The target was the ECF RNA polymerase sigma factor SigL from Crateriforma conspicua: MPPTELSDRVRLQARRIIESRSAALSGLYDLTAVRLFRYASSITRHAQDAEDAVQSALVQVADRPWMIVDSDQPWPYLLRMVRNESLMIVRKRRRWALLTSISDRLIGRGDDSLDRHETEDQVWRALSELPPEQSEPVVLKIWEDLTFAQIGEMLEIPAATAASRYRYAITKLQQKLQHVAPEHLSC

The starting design was a 67-residue minibinder: MIDFEKAFEEAVEEAKNKLIKGGFSEEKSEEIVKDFAEKFRNNDKLSPEQKFLYFSYYSGIMIPFLL

Predicted starting complex, target first:
Amino acid sequence: MPPTELSDRVRLQARRIIESRSAALSGLYDLTAVRLFRYASSITRHAQDAEDAVQSALVQVADRPWMIVDSDQPWPYLLRMVRNESLMIVRKRRRWALLTSISDRLIGRGDDSLDRHETEDQVWRALSELPPEQSEPVVLKIWEDLTFAQIGEMLEIPAATAASRYRYAITKLQQKLQHVAPEHLSC
Amino acid sequence: MIDFEKAFEEAVEEAKNKLIKGGFSEEKSEEIVKDFAEKFRNNDKLSPEQKFLYFSYYSGIMIPFLL
């Protein structure tokens, strides 16, 4: 679904919340939750935290649906709300980890020896090794099909910067994951 | 609340459609995404949400490389 079509449908669902009060949140949830979860997961790197971020963002829309209705670009706006919720969870988790520094030392030593050949761990590890400024343009371009202008507005960076971060990151990810690709993808 | 099993199958169809739009035949596109999906579908150690996320990330990263 094109991002502009998704924006129009998101605005329609938010307008129905204004008109119906409670019943329309399920329509917004069904329309958006999977896409929001995929994006949130790229930030939180933890599935339950991603679900919590999505829920928090959708509750905010239910409380103040005019934020979506009056937005020029409802879908990027909602993605930015989810980004903000996800970053809050990451910052809170980081602060907690610092307060329990013993746990951080133990966790850092054990991970490399347990899951080296599992494809699933290699995909997650490759994405996790990107700096956040590189991983977000990748997710927004590939899965949400945003233009680099839209990504730039959302991340508060120039469109050219978003494009260069995307190209660098996607090349690096493909090189890291080429060794786990199905044989018919290898040269 | 998310039906991750349904989300997984929808992500497989999305990946197939991206390959078709990129110039692969429907038959070749189906073959590629089936091979991608089997890596995750048959892994009993993964939850439905992990299958969805890992397939989405893997296919999303690898498909542009093919195109």

The binder's third helix lay across a largely helical, hydrophobic target surface running from Phe37 and Arg38, past Trp124 and Trp143, to Leu173 and Leu177. A target loop carrying Leu114 and Asp121 bordered the site. All structures and binding changes were computed predictions, not laboratory measurements.

Each candidate was built on the reference, the best design so far. Mutated residues are the binder's, and their contact partners the target's.

## Candidate 1

The mutation p.Ile61Leu replaced a helix 3 isoleucine that touched Leu173 and Leu177 and hydrogen-bonded through its backbone to Gln174. It was predicted to stabilize the complex and was carried forward. Leu61 contacted Val123, Trp143 and Leu173, suggesting that moving the side-chain branch outward suited this hydrophobic pocket.

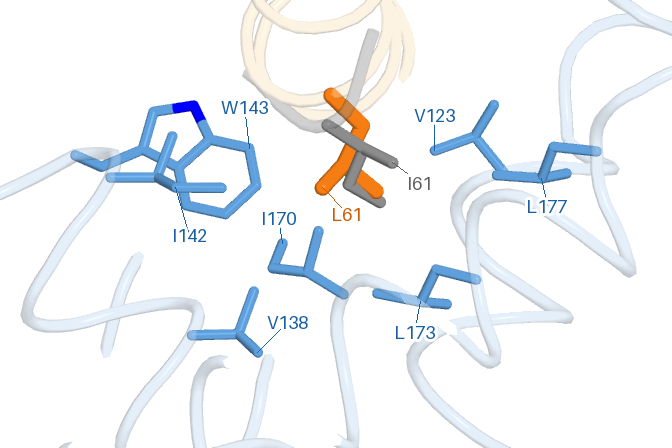
The p.Ile61Leu site, with the old side chain gray, the new one orange, and target residues including Val123, Trp143 and Leu173 blue. The close-ups each come from a single predicted structure, whose polar contacts are dashed; some don't hold up in repeat predictions, and the text doesn't count them.

## Candidate 2

In helix 3, p.Ser56Asp and p.Tyr57Trp changed a serine whose backbone bonded to Trp143 and a tyrosine lying against Arg38, Trp124, Leu127 and Trp143. The pair scored far below the reference. Asp56 formed a salt bridge with Arg38, but Trp57 lost Arg38 and Trp124 while reaching Val138 and Val139. Either the larger ring or the added charge may have fitted poorly.

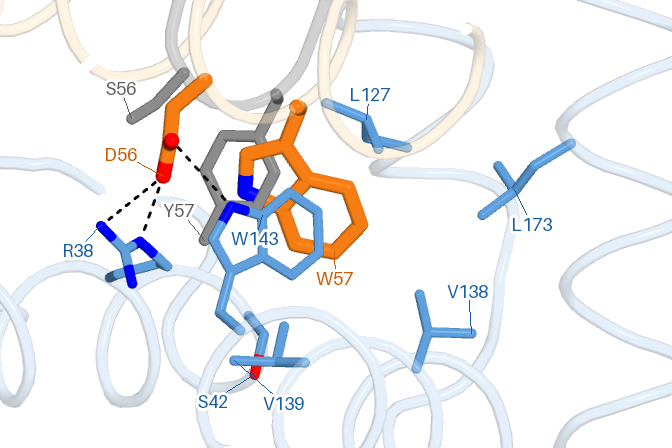
The mutations p.Ser56Asp and p.Tyr57Trp with target Arg38, Val139 and Trp143.

## Candidate 3

The mutations p.Glu49Met and p.Tyr57Phe removed a helix 3 negative charge near target Glu51 and a hydroxyl bonded to the Arg38 backbone. Together they were predicted to be beneficial, and both were kept. Met49 added Leu114 to its Phe37 and Ala47 contacts, while Phe57 retained the tyrosine's packing and added Ser42. Relief of charge repulsion plausibly contributed, although neither mutation was tested alone.

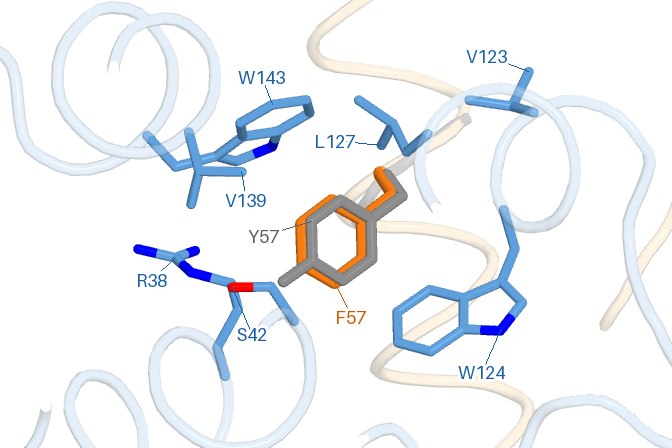
The p.Tyr57Phe site among target Arg38, Ser42, Trp124 and Trp143.

## Candidate 4

In helix 3, p.Gln50Lys replaced a glutamine that only grazed Ser113, Leu114 and Thr119. It was predicted to be neutral and was not kept. Lys50 rested against Leu114, apparently too small a gain to matter.

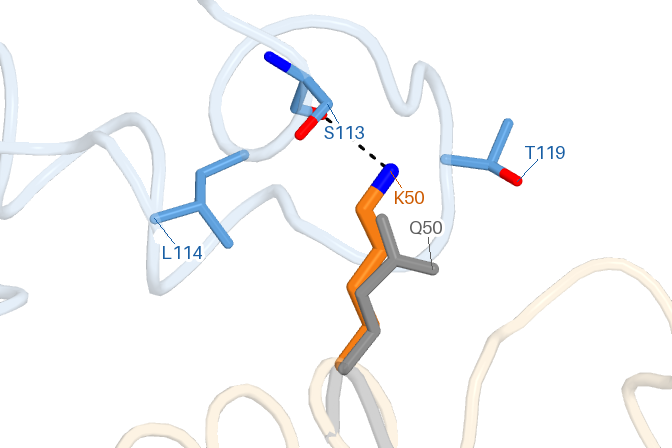
The p.Gln50Lys site beside target Ser113, Leu114 and Thr119.

## Candidate 5

Here p.Gln50Lys was joined by p.Glu14Ile, at a helix 1 position lacking steady target contact. The pair scored above the reference and replaced it. Lys50 touched Leu114 and now hydrogen-bonded to the Ser113 backbone, and binder Ser56 bonded to Arg38. Ile14 made no steady contact, so any contribution from it was presumably indirect.

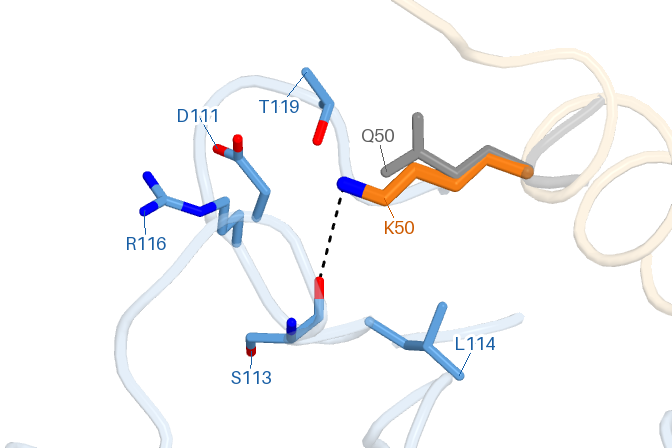
The p.Gln50Lys site with target Asp111, Ser113 and Leu114.

## Candidate 6

The mutation p.Glu31Gln neutralized a helix 2 residue with no lasting target partner. It scored about level with the reference, which stood. Gln31 likewise found no partner, suggesting that this charge mattered little.

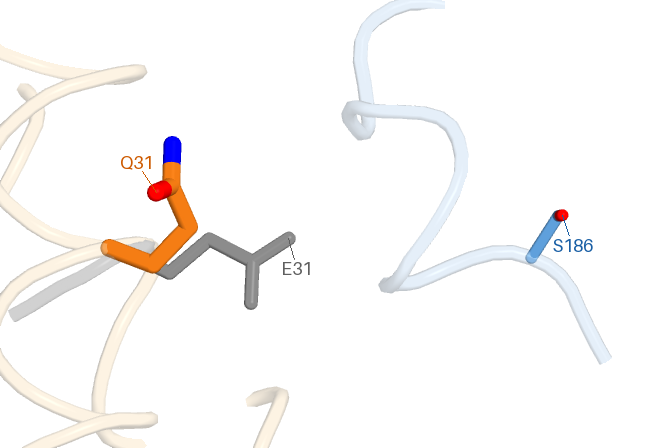
The p.Glu31Gln site with target Ser186.

## Candidate 7

This candidate combined p.Phe40Leu, at a helix 2 contact with Asp121, and p.Tyr58Arg, at a helix 3 contact with Val123 and Val180. It was predicted to destabilize the complex. Leu40 lost its contact, and Arg58 gave up Val180 while pairing with Asp121, which lost its salt bridge to binder Lys39. One ion pair seemingly replaced another at the cost of packing.

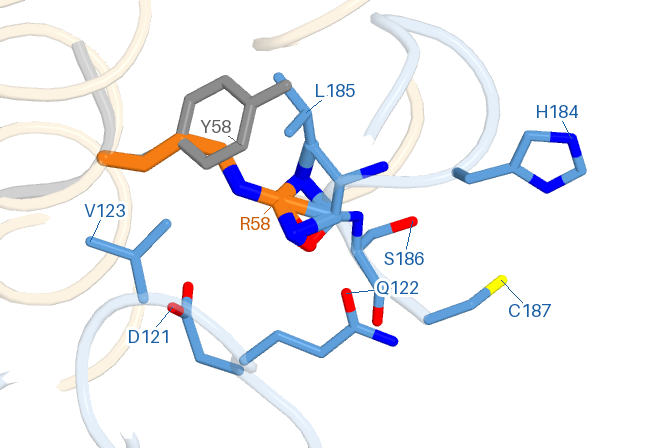
The p.Tyr58Arg site near target Asp121 and Val123.

## Candidate 8

The mutations p.Ala7Ser and p.Met49Arg altered a helix 1 contact with Val34 and the methionine against Phe37, Ala47 and Leu114. They were predicted to be strongly deleterious. Ser7 still touched Val34, while Arg49 lost Leu114 but formed salt bridges with Glu51 and Asp112. Those bridges may not have repaid the cost of placing polar groups against hydrophobic surfaces.

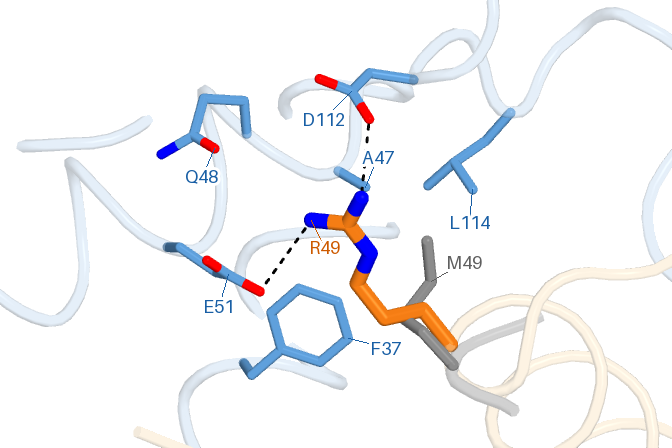
The p.Met49Arg site with target Phe37, Glu51 and Asp112.

## Candidate 9

In helix 3, p.Tyr54Met removed a ring contacting Leu114, Glu120, Asp121 and Trp124, and p.Leu61Arg replaced the leucine among Val123, Trp143 and Leu173. The candidate scored far below the reference. No reliable binding arrangement emerged; a charge in the hydrophobic pocket and loss of the tyrosine were both plausible causes.

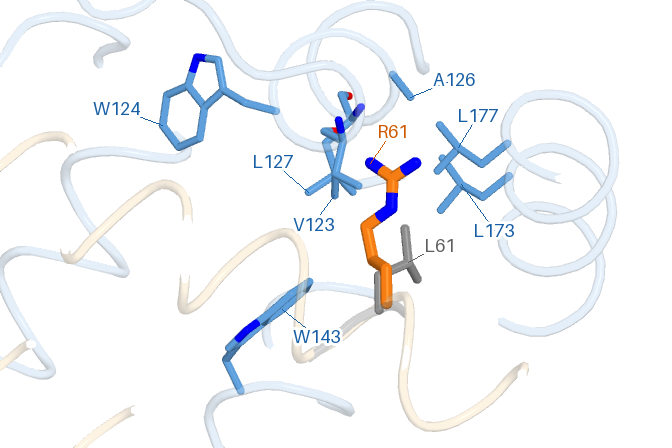
The p.Leu61Arg variant laid onto the reference's pose, with target Val123, Trp143 and Leu173.

## Candidate 10

Two helix 3 mutations, p.Leu53Met and p.Phe65His, changed a leucine against Phe37, Arg38, Ser41 and Leu114 and a ring against Leu173, Gln174 and Leu177. They were predicted to destabilize the complex greatly. Met53 exchanged Ser41 and Leu114 for Trp124, and His65 kept only Gln174. Poorer hydrophobic packing at either position could account for this.

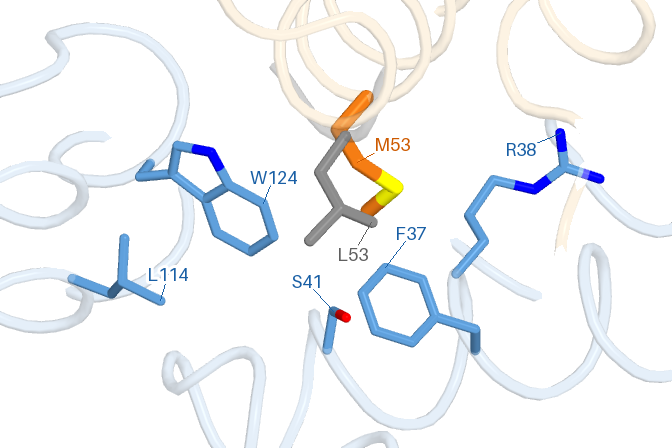
The p.Leu53Met site among target Phe37, Arg38 and Trp124.

## Candidate 11

The reversions p.Lys50Gln and p.Phe57Tyr affected the lysine at Ser113 and Leu114 and the ring beside Trp124 and Trp143. They were predicted to be neutral and were not adopted. Gln50 merely brushed Thr119, while Tyr57 regained the Arg38 backbone bond. Either ring appeared acceptable, although opposing effects could have cancelled.

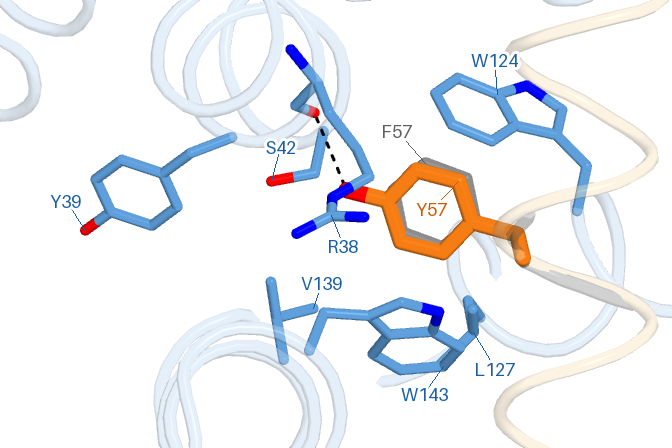
The p.Phe57Tyr site with target Arg38, Trp124 and Trp143.

## Candidate 12

The mutation p.Phe52Gly removed a helix 3 ring resting on Val34 and Arg38. Alone, it was predicted to be strongly deleterious. The binder could not be placed with confidence, probably because glycine both eliminated that packing and loosened the helix.

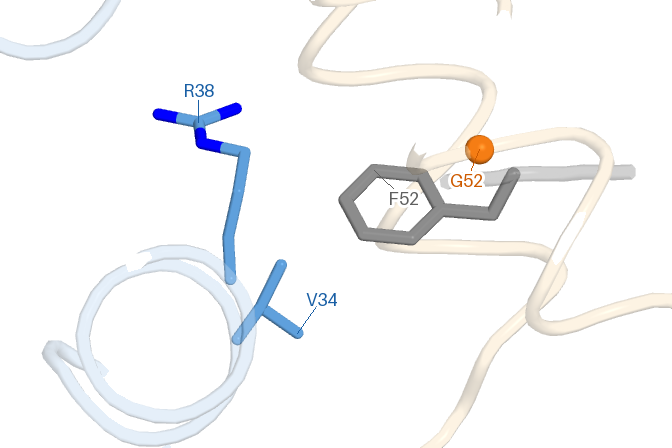
The p.Phe52Gly site beside target Val34 and Arg38.

## Candidate 13

Here p.Phe40Arg altered the contact with Asp121, and p.Leu53Trp enlarged the leucine between Phe37, Arg38, Ser41 and Leu114. The result scored far below the reference. Arg40 scarcely reached Asp121, and Trp53 left Phe37 and Arg38 for Trp124. Binder Lys50 also lost its loop contacts, suggesting that the indole may have crowded this region.

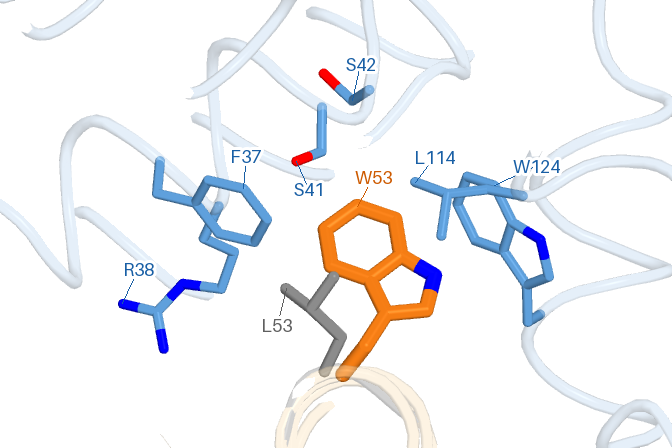
The p.Leu53Trp site with target Ser41, Leu114 and Trp124.

## Candidate 14

The mutations p.Lys39Gln and p.Tyr54Lys replaced the helix 2 lysine paired with Asp121 and the tyrosine that touched Trp124 and bonded to the Leu114 backbone. A large destabilization was predicted. Gln39 bonded to His184, and Lys54 took over the Asp121 salt bridge but none of the tyrosine's other contacts. The relocated charge was apparently insufficient compensation.

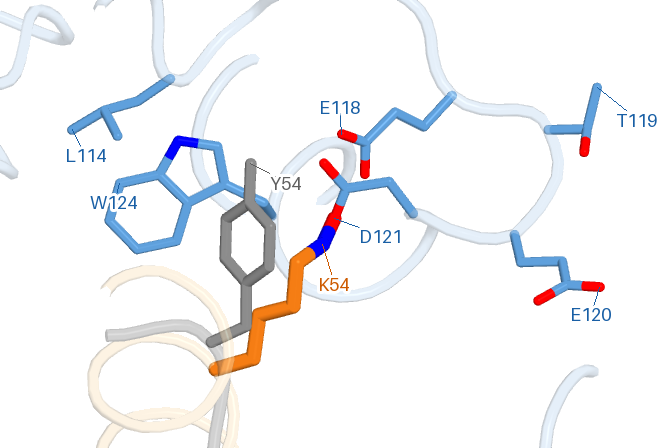
The p.Tyr54Lys site near target Leu114, Asp121 and Trp124.

## Candidate 15

This candidate paired p.Lys50Asn, at the Ser113 and Leu114 contact, with p.Leu66Phe, where the end of helix 3 met Leu185. It scored far below the reference. The binder shifted, Asn50 had no steady partner, and Phe66 added Pro182. Binder Lys39 and Tyr54 lost their bonds to the target loop, whose release may explain the decline.

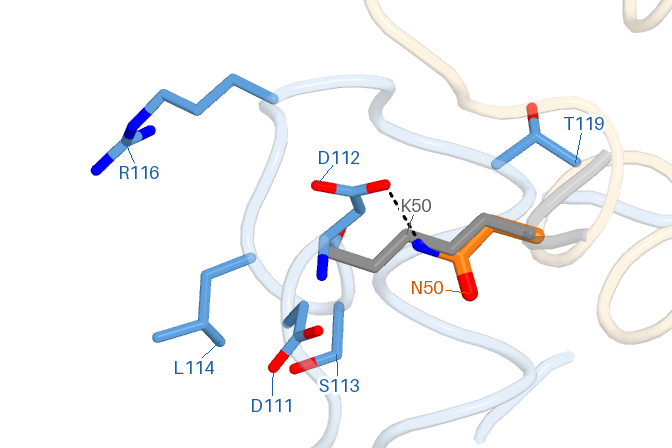
The p.Lys50Asn site beside target Ser113 and Leu114.

## Candidate 16

The mutations p.Tyr58Leu and p.Phe65Leu removed one ring from Val123 and Val180 and another from Leu173, Gln174 and Leu177. They were predicted to be highly deleterious. In an altered pose, Leu58 only skimmed Val123 and Leu65 retained just Gln174. Leucine, though hydrophobic, probably lacked the reach needed at one or both positions.

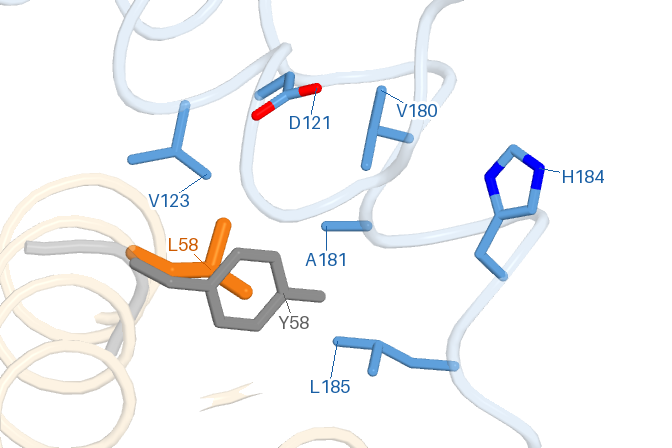
The p.Tyr58Leu site with target Val123 and Val180.

## Candidate 17

In helix 2, p.Asp35Asn changed a marginal His184 contact, while p.Leu53Lys put a charge where leucine had met Phe37, Arg38, Ser41 and Leu114. The pair was predicted to destabilize the complex severely. The binder moved, Asn35 had no stable contact, and Lys53 touched only Trp124. Lysine was probably ill suited to the leucine's largely nonpolar niche beside positive Arg38.

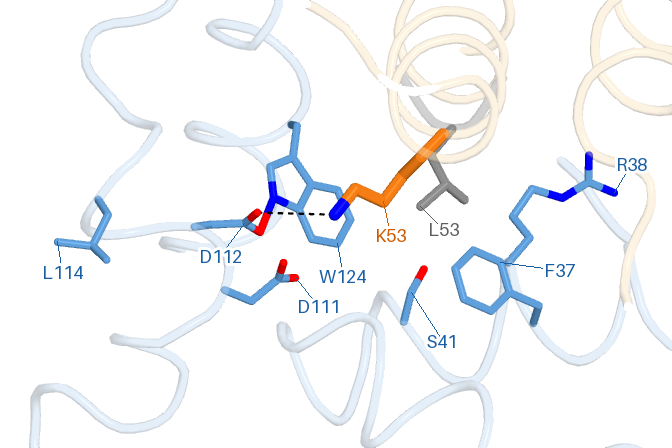
The p.Leu53Lys site among target Phe37, Arg38, Leu114 and Trp124.

## Candidate 18

The mutations p.Lys50Met and p.Phe57His replaced the lysine bonded to Ser113 and the ring contacting Arg38, Ser42, Trp124, Leu127, Val139 and Trp143. They scored far below the reference. Met50 touched His117 instead, and His57 lost Ser42 and Val139. A smaller, more polar ring likely filled the pocket poorly, though its effect was not isolated.

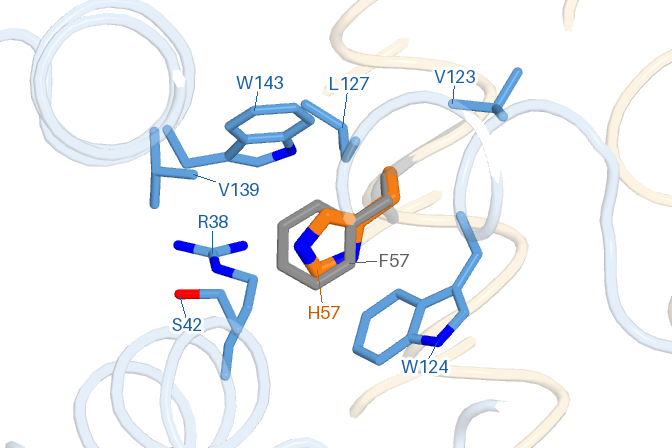
The p.Phe57His site with target Trp124, Leu127, Val139 and Trp143.

## The final design and the target's preferences

Candidate 5, carrying p.Glu14Ile, p.Glu49Met, p.Gln50Lys, p.Tyr57Phe and p.Ile61Leu, was the best design. It scored far above the start, with a confidently predicted interface.

Its sequence was: MIDFEKAFEEAVEIAKNKLIKGGFSEEKSEEIVKDFAEKFRNNDKLSPMKKFLYFSFYSGLMIPFLL

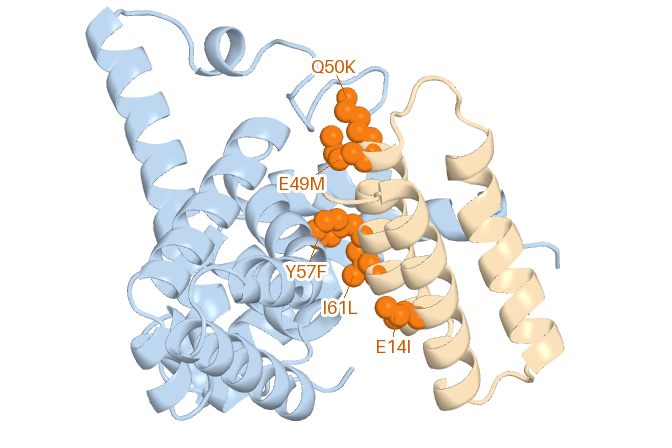
The final complex, with the target pale blue, the binder pale orange and side chains differing from the start as orange spheres.

The predictions favored a closely fitted hydrophobic face on binder helix 3: methionine at 49, phenylalanine at 52 and leucine at 53 around target Phe37 and Arg38, with phenylalanine or tyrosine at 57 and leucine at 61 against target Trp143. They also favored retaining aromatic residues at 54, 58 and 65, and polar links from binder Lys39 and Tyr54 to the target loop, with Lys50 a less certain aid.

They disfavored glycine at 52 and, on the evidence of paired mutations, charges at 49, 53, 54, 56, 58 or 61, tryptophan at 53 or 57, and histidine at 57 or 65. New salt bridges did not rescue predicted binding when hydrophobic packing was given up.